# Antibody substitutions against a bacterial IraD/Gp25-like protein

This site on a bacterial IraD/Gp25-like domain-containing protein posed a mixed chemical problem. Its helices placed leucine and alanine near an arginine, while its strands carried glutamates. An antibody Fv had to cover the nonpolar surface without leaving buried charges short of partners. Every structure and binding outcome here was computed rather than measured.

Target: MDSARVYGRGMAFPPRVGADGRIAWSEGEPNVREAIRIVLSTEPGERLRLPAFGAGLRRFLFEPNTLATHTLIRQTIAEALKRWEPRIQVEAVEVQVDEADAESALATITYRLVATQVQERVSLRVGVSA

Starting Fv: VH: EVQLQQSGAELVKPGASVKISCKASGYTSTGYYINWVKQSRGKSLEWIGYINTLTGNTNYNQRFKGKATLTVDKSSSTAYIQLNSLTSEDSAVYYCARATWLTPGILEYWGQGTSVTVSS VL: DIVMTQTTSSLSASLGDRVTISCRASQDIKSLLNWYQQKPDGTVKLLLYYASKLQSGVPSRFSGSGSGTDYSLTISNLEPEDIATYYCQQGYDLPLTFGGGTKLEIK

Predicted starting complex, target first:
């Protein structure tokens, strides 16, 4: 198996920006859930051919785990997904302290698939200061 | 315009439970938070917690854990607070209040309040 | 928990007066402060958020200022409908907390 097929989906097929300024995924694109995780785990500048790609969530590493920081995280996630994942409409982003790890905030994204109108959820951790 | 309609006043005995409803009027497909706030006679407002109406996830003020349980019925756009093991210290007016999911710390719209009286 | 203090529990003023209600937080809350009005019948509404931003439908005679730990609500040209208790509330961190309230009486 070549490295492109072992390498995570979406990372082997660089995205394109469409005429509306939104990302257009090529053939062999990751499923929507994987793509959301890729967008949200990527820092701008990590992709050589698309340096604006990503959400930049590591900027919160030194921010306190407060409601105020959670509000900024919500905004950052919503904006990144609007720009980089056109297959969904974000309906809510919930952010709360991870009770198991005071240095993490748990983000839960509720989204609707544009094509099917099915509602789905995905969660990830965002690093913060305790 | 958003309006929150709460259920009517309750007179209950110590040790009982009570369940207060908060129904949002108007249609909304996006998530929001329903907050619950307690006001004892002649006292300030105390935040009890909130519930995300899309996920059902809750955050409680530690002082009300074990006392209050927040739930939501998505099909009827109704949030609930259940108060358990009531004592005279639970006698208060209970408000629900809505916040958007973007800014859960801003209580935009308030219900009319529900008076709970615990008497022996 | 962040403690919100309104040192003035009640005050009286005449119609047409300008009043200022103070609120202090036990730590910097980054201007994440809201003001609420509670009428004598118990109805509550949001007046201001983020210290100084006026909620839709609220008369412009209400204004807010402050930053850090010290905040104030100003009501100019008092009207009879302004008889109420005014609460500050911080939205910086959970649990959300309210000041003790300032009851405004006219006359």
């Amino acid at each position: 198996m070549d490295s492109a097929r072992v390498y995570g989906r979406g990372m082997a097929f660089p995205p394109r920006v469409g005429a509306d300024g939104r990302i257009a995924w090529s053939e062999g694109e990751p499923n929507v859930r994987e793509a959301i995780r890729i967008v949200l785990s990527t820092e701008p500048g990590e992709r050589l051919r698309l340096p604006a790609f990503g959400a930049g969530l590591r900027r919160f590493l030194f921010e306190p785990n407060t409601l105020a920081t959670h509000t900024l995280i919500r905004q950052t996630i919503a904006e990144a997904l609007k720009r980089w994942e056109p297959r969904i409409q974000v309906e809510a982003v919930e952010v709360q302290v991870d009770e198991a790890d005071a240095e993490s905030a748990l983000a839960t994204i509720t989204y609707r698939l544009v094509a099917t109108q099915v509602q789905e959820r995905v969660s990830l951790r965002v690093g913060v200061s305790a | 315009e958003v309006q929150l309609q709460q259920s009517g006043a309750e007179l209950v005995k110590p040790g009982a439970s009570v369940k207060i409803s908060c129904k949002a009027s108007g249609y909304t497909s996006t998530g929001y938070y329903i907050n619950w706030v307690k006001q004892s006679r002649g006292k300030s407002l105390e935040w009890i917690g909130y519930i995300n109406t899309l996920t059902g996830n809750t955050n409680y003020n530690q002082r009300f854990k074990g006392k209050a349980t927040l739930t939501v019925d998505k099909s009827s756009s109704t949030a609930y607070i259940q108060l358990n093991s009531l004592t005279s210290e639970d006698s208060a007016v209970y408000y629900c209040a809505r916040a958007t999911w973007l800014t859960p710390g801003i209580l935009e719209y308030w219900g009319q309040g529900t008076s709970v009286t615990v008497s022996s | 928990d962040i403690v919100m203090t309104q040192t003035t529990s009640s005050l009286s003023a005449s119609l047409g007066d300008r009043v200022t209600i103070s609120c202090r937080a036990s730590q910097d809350i980054k201007s994440l402060l809201n003001w609420y009005q509670q009428k004598p019948d118990g109805t509550v509404k949001l007046l201001l958020y983020y210290a100084s931003k006026l909620q839709s439908g609220v008369p412009s005679r209400f204004s807010g200022s402050g930053s850090g730990t010290d905040y104030s609500l100003t009501i100019s040209n008092l009207e009879p409908e302004d008889i109420a208790t005014y609460y500050c509330q911080q939205g910086y961190d959970l649990p959300l907390t309210f000041g003790g309230g300032t009851k405004l009486e006219i006359k």

Numbering runs sequentially along each chain, and heavy and light denote the binder's chains. Initially, CDR-H2 hydrogen-bonded to target E94, CDR-H3 gathered around target R74, and CDR-L3 lay along target T66, L67 and A68.

## Trial 1: heavy G31K/T103G, light L32M

These substitutions were expected to weaken the starting complex. The lysine only grazed target Q89, V90 and E91, the new glycine stayed peripheral, and methionine covered target A68 as leucine had. Heavy L54 lost its contacts with target T110 and R121, suggesting an indirect cost.

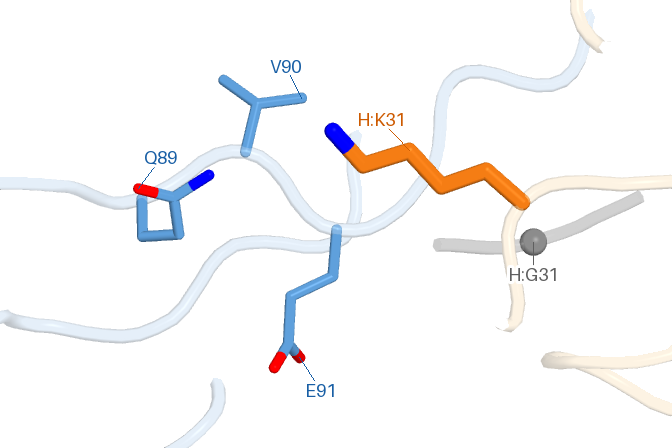
Heavy G31K near target Q89, V90 and E91, with the old binder laid onto the new pose (old side chain gray, new orange, target blue). Each close-up shows one of several predicted models, with close polar atoms joined by dashes; the text goes by what most predictions agree on, which may be fewer bonds.

## Trial 2: heavy Y50V/P104K, light D93E

For this variant, predicted binding deteriorated sharply from the start. No reliable pose emerged. Heavy P104 had rested against target L67 and R74, so lysine may have brought like charges together while loosening CDR-H3.

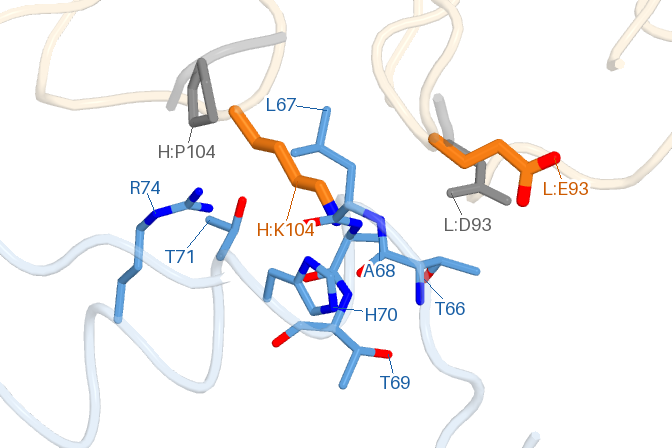
Heavy P104K and light D93E laid onto the earlier pose, near target T66, L67 and R74.

## Trial 3: heavy N59L/G105S, light Y92N

The predicted call was little change in binding, so the start was retained. Neither heavy position engaged much before or after. Light N92 gave up tyrosine's packing on target T66 and A68 and its backbone hydrogen bond to L67, keeping the one to A68. The contacts did not explain this tolerance.

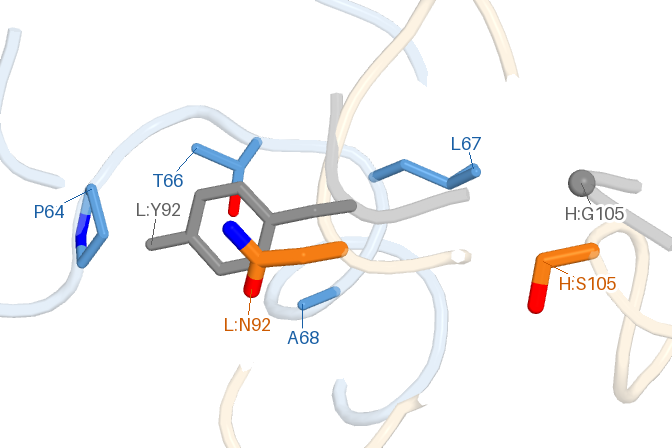
Light Y92N and heavy G105S near target T66, L67 and A68.

## Trial 4: heavy T55R/G105P, light Y92K

This sequence was modelled to bind far more loosely than the start. It could not be placed with confidence. Arginine may have been too long to preserve heavy T55's hydrogen bond to target E94, though proline could also have distorted CDR-H3, and lysine removed a ring from target T66 and A68.

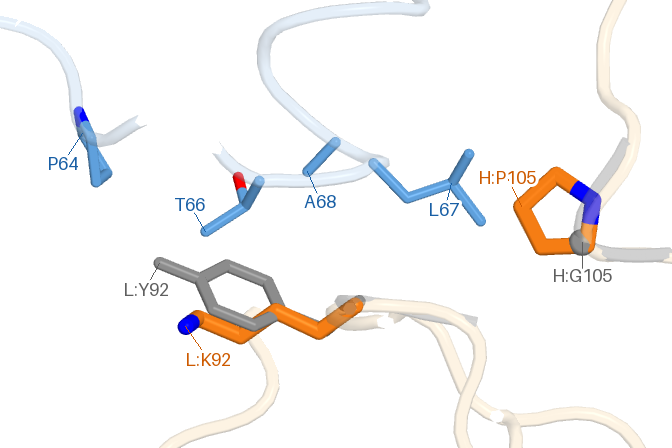
Light Y92K and heavy G105P laid onto the earlier pose, near target T66, L67 and A68.

## Trial 5: heavy T100D

Heavy T100D was expected to strengthen the complex and was carried forward. Neither threonine nor aspartate at this CDR-H3 position touched the target consistently, so contacts did not explain the gain. Loop shape or longer-range electrostatics may have contributed.

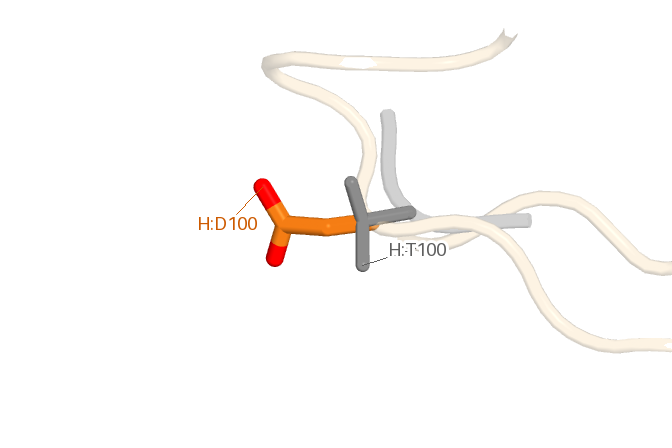
Heavy T100D, with no target residue close enough to draw.

## Trial 6: heavy L54R/L102Y, light L32G

Predicted binding for this variant fell far below that of the T100D design. Its pose was unresolved. All three leucines had supplied packing: heavy L54 against target E91 and T110, heavy L102 against target R74 and Q75, and light L32 against target A68. Added charge, extra bulk or a cavity could each have hurt.

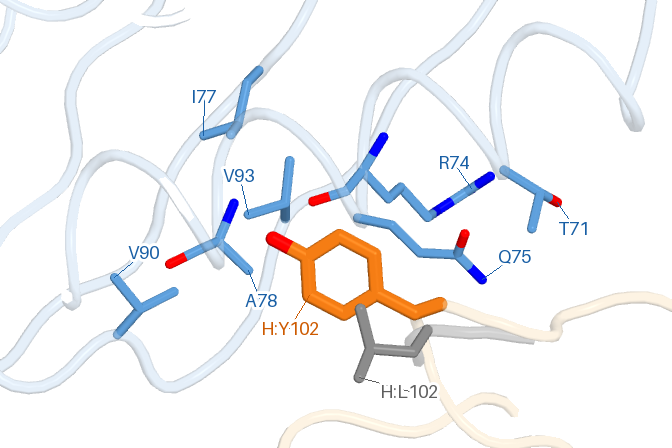
Heavy L102Y laid onto the earlier pose, near target R74, Q75 and A78.

## Trial 7: heavy N52E/W101L/L102D

Here the prediction was greatly reduced binding. Heavy D102 formed a salt bridge with target R74, but heavy E52 replaced a hydrogen bond to target E94 with a nearby like charge. Heavy W101 had spanned target A78 and V90 through V93, whereas leucine merely brushed R74. The ion pair apparently could not offset those changes.

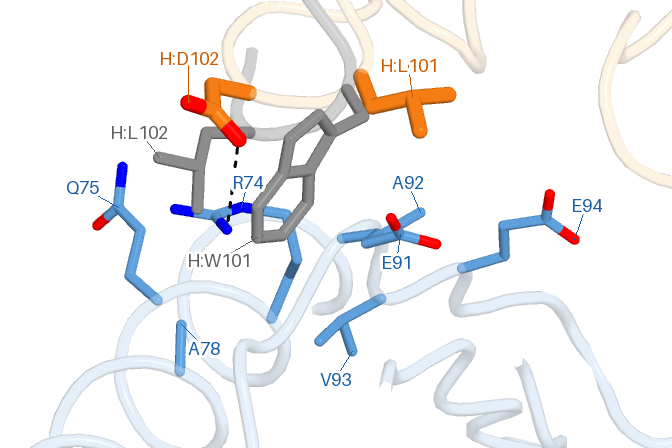
Heavy W101L/L102D near target R74, A78, E91 and V93.

## Trial 8: heavy G31A/Y33F, light Y92H

The sequence containing these substitutions was computed to bind much more loosely. Alanine lost heavy G31's backbone hydrogen bond with target E91. Phenylalanine, lacking a hydroxyl, lost heavy Y33's bond to target R74. Light H92 kept both backbone bonds but no longer packed against target T66, so the damage may have been shared.

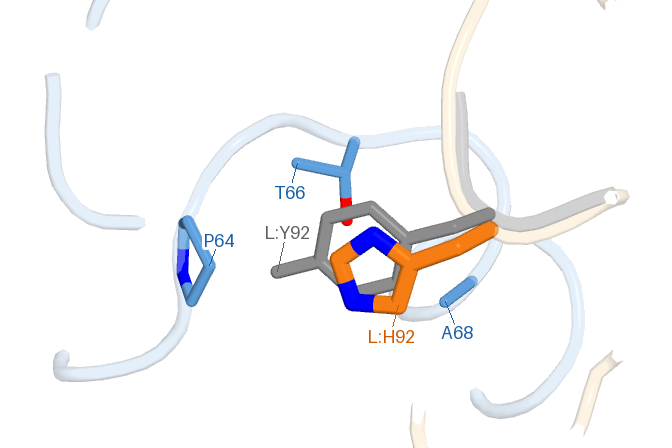
Light Y92H near target P64, T66 and A68.

## Trial 9: heavy S29G/Y33W, light D93I

This combination was expected to weaken the complex severely. Without a dependable pose, only the old contacts offered clues. Tryptophan may not have reproduced heavy Y33's hydrogen bond to target R74, and isoleucine's side chain could not replace light D93's bond to the target L67 backbone.

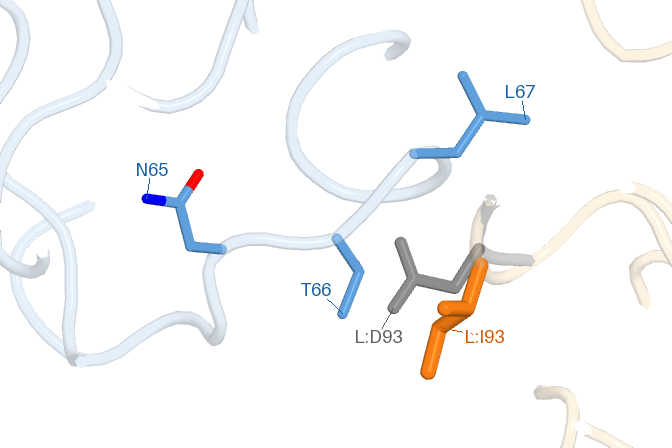
Light D93I near target N65, T66 and L67.

## Trial 10: heavy L54Y, light G91H/D93R

For this variant, predicted binding persisted about unchanged, leaving T100D the best design so far. Heavy Y54 kept leucine's packing, extended it to target A92 and added a backbone hydrogen bond to target R121. Light R93 lost aspartate's hold on target T66 and L67, while light position 91 stayed peripheral. Gains and losses may have cancelled.

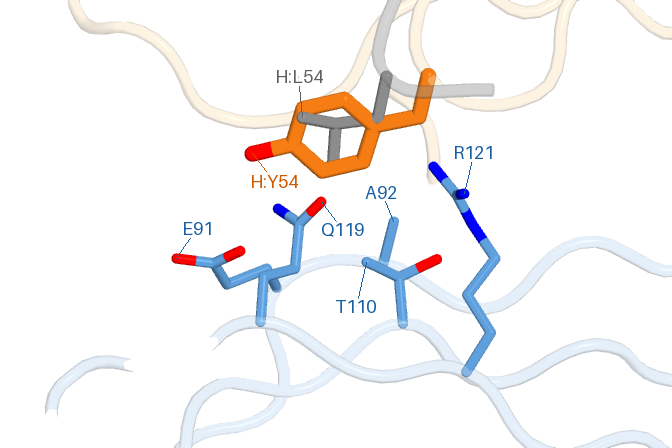
Heavy L54Y near target E91, A92, T110 and R121.

## Trial 11: heavy L54G/T103S, light D93E

The computed call was reduced binding. Heavy G54 made a backbone hydrogen bond to target R121 but surrendered the packing on E91 and T110. Light E93 still lay against target T66 yet missed the L67 backbone, perhaps because of its extra length. Heavy position 103 made no lasting contact either way.

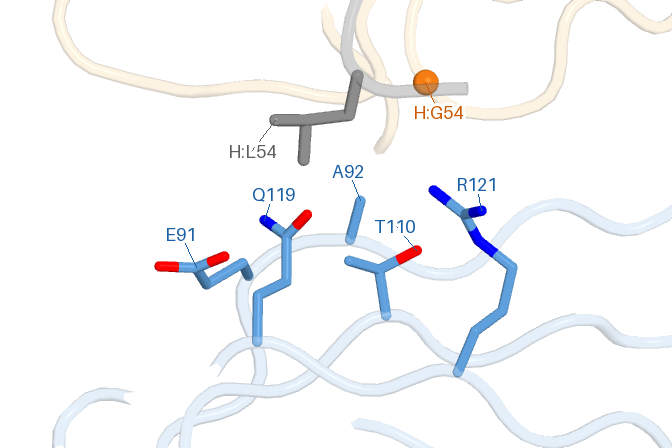
Heavy L54G near target E91, T110 and R121.

## Trial 12: heavy G31D/Y33H, light Y92V

This sequence was predicted to bind far more loosely. No trustworthy pose was found. Aspartate introduced an acid where heavy G31 had bonded to target E91, plausibly causing repulsion. Histidine may have fallen short of target R74, and valine offered target T66 and A68 less surface than tyrosine.

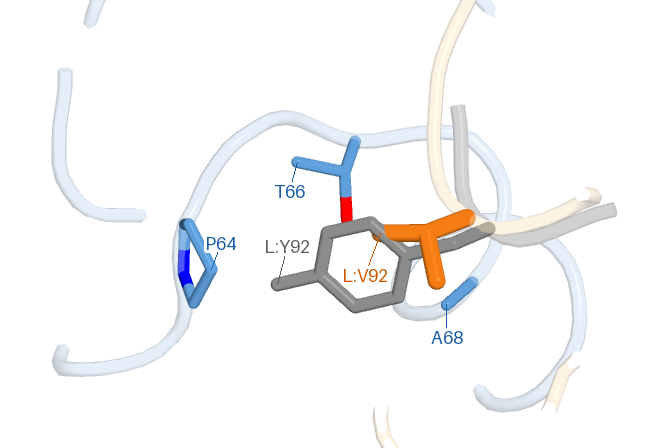
Light Y92V near target P64, T66 and A68.

## Trial 13: heavy Y32D/T103S, light G91H

These substitutions were expected to strengthen the complex and joined T100D in the best design so far. Heavy position 32 still lacked steady contact, heavy S103 now grazed target T71 and Q75, and light H91 skimmed target L67 and A68 as glycine had.

The benefit may have been indirect. Heavy Y33 gained packing on target R74, and heavy L102 traded its own packing there for a backbone hydrogen bond to target Q75, although heavy N52 lost its bond to target E94. No single substitution could be credited.

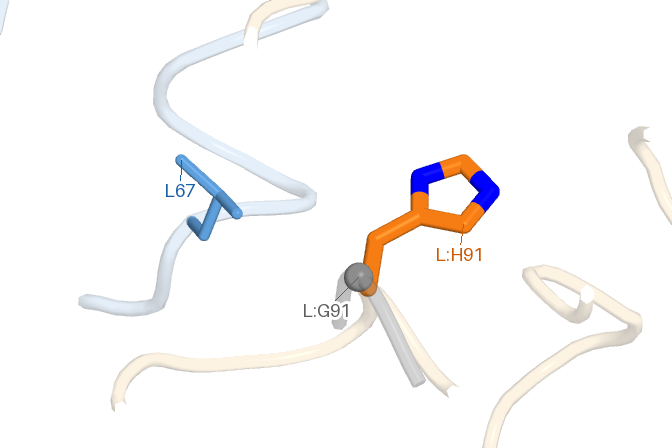
Light G91H near target L67.

## Trial 14: heavy N52G/N57G/G105L

For this variant, modelled binding deteriorated greatly from the trial 13 design. Its placement was uncertain. Both asparagines had pressed against target E94, with heavy N57 also hydrogen-bonding to it. Two glycines probably stripped that support and loosened CDR-H2, though the leucine could also have crowded CDR-H3.

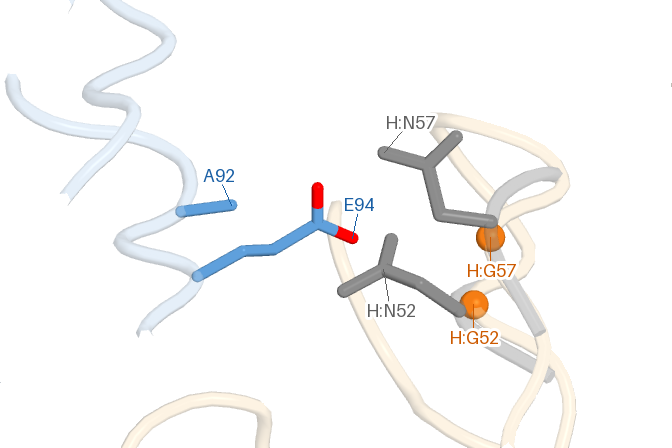
Heavy N52G/N57G near target A92 and E94.

## Trial 15: heavy N57S, light L32I/Y92F

The predicted call was enhanced binding over the trial 13 design, and all three were kept. Heavy S57 preserved the hydrogen bond to target E94 without asparagine's packing. Light I32 still covered target A68, and light F92 retained tyrosine's contacts, suggesting that the hydroxyl was dispensable. Heavy L102 gained packing on target R74 and A78, while heavy Y33 lost packing and heavy W101 lost hydrogen bonds, so the source of the gain remained unclear.

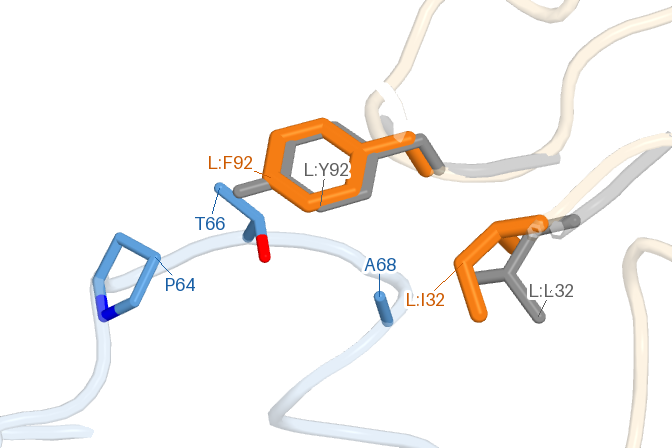
Light L32I/Y92F near target P64, T66 and A68.

## What the predictions favored

The overall best carried heavy Y32D/N57S/T100D/T103S and light L32I/G91H/Y92F. It was predicted to bind far better than the start, with a confidently modelled interface.

Final Fv: VH: EVQLQQSGAELVKPGASVKISCKASGYTSTGDYINWVKQSRGKSLEWIGYINTLTGSTNYNQRFKGKATLTVDKSSSTAYIQLNSLTSEDSAVYYCARADWLSPGILEYWGQGTSVTVSS VL: DIVMTQTTSSLSASLGDRVTISCRASQDIKSILNWYQQKPDGTVKLLLYYASKLQSGVPSRFSGSGSGTDYSLTISNLEPEDIATYYCQQHFDLPLTFGGGTKLEIK

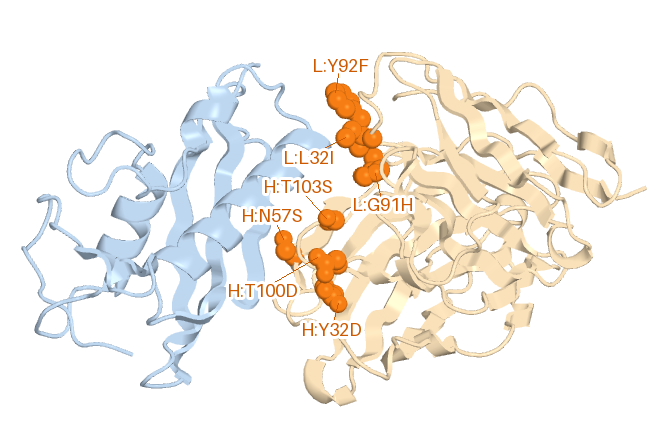
The final complex, with the target pale blue, the binder pale orange and side chains differing from the start as orange spheres.

The predictions favored a hydrophobic CDR-H3 center, with heavy W101 across target A78 and V90 through A92, and heavy L102 and P104 against target R74, which also hydrogen-bonded to heavy Y33. Target E94 suited small, neutral polar side chains at heavy 52, 55 and 57, while heavy 54 appeared to need bulk such as leucine or tyrosine. Aspartate at heavy 100 was the only individually isolated gain.

Along target T66 through A68, the favored arrangement was aliphatic side chains at light 32 and 94, phenylalanine at light 92 and aspartate at light 93, although light N92 and R93 were tolerated in particular combinations.

The predictions argued against acids facing target glutamates, glycine in place of packing side chains, and replacing heavy G31 or Y33. Those cautions came from grouped substitutions and remain inferences.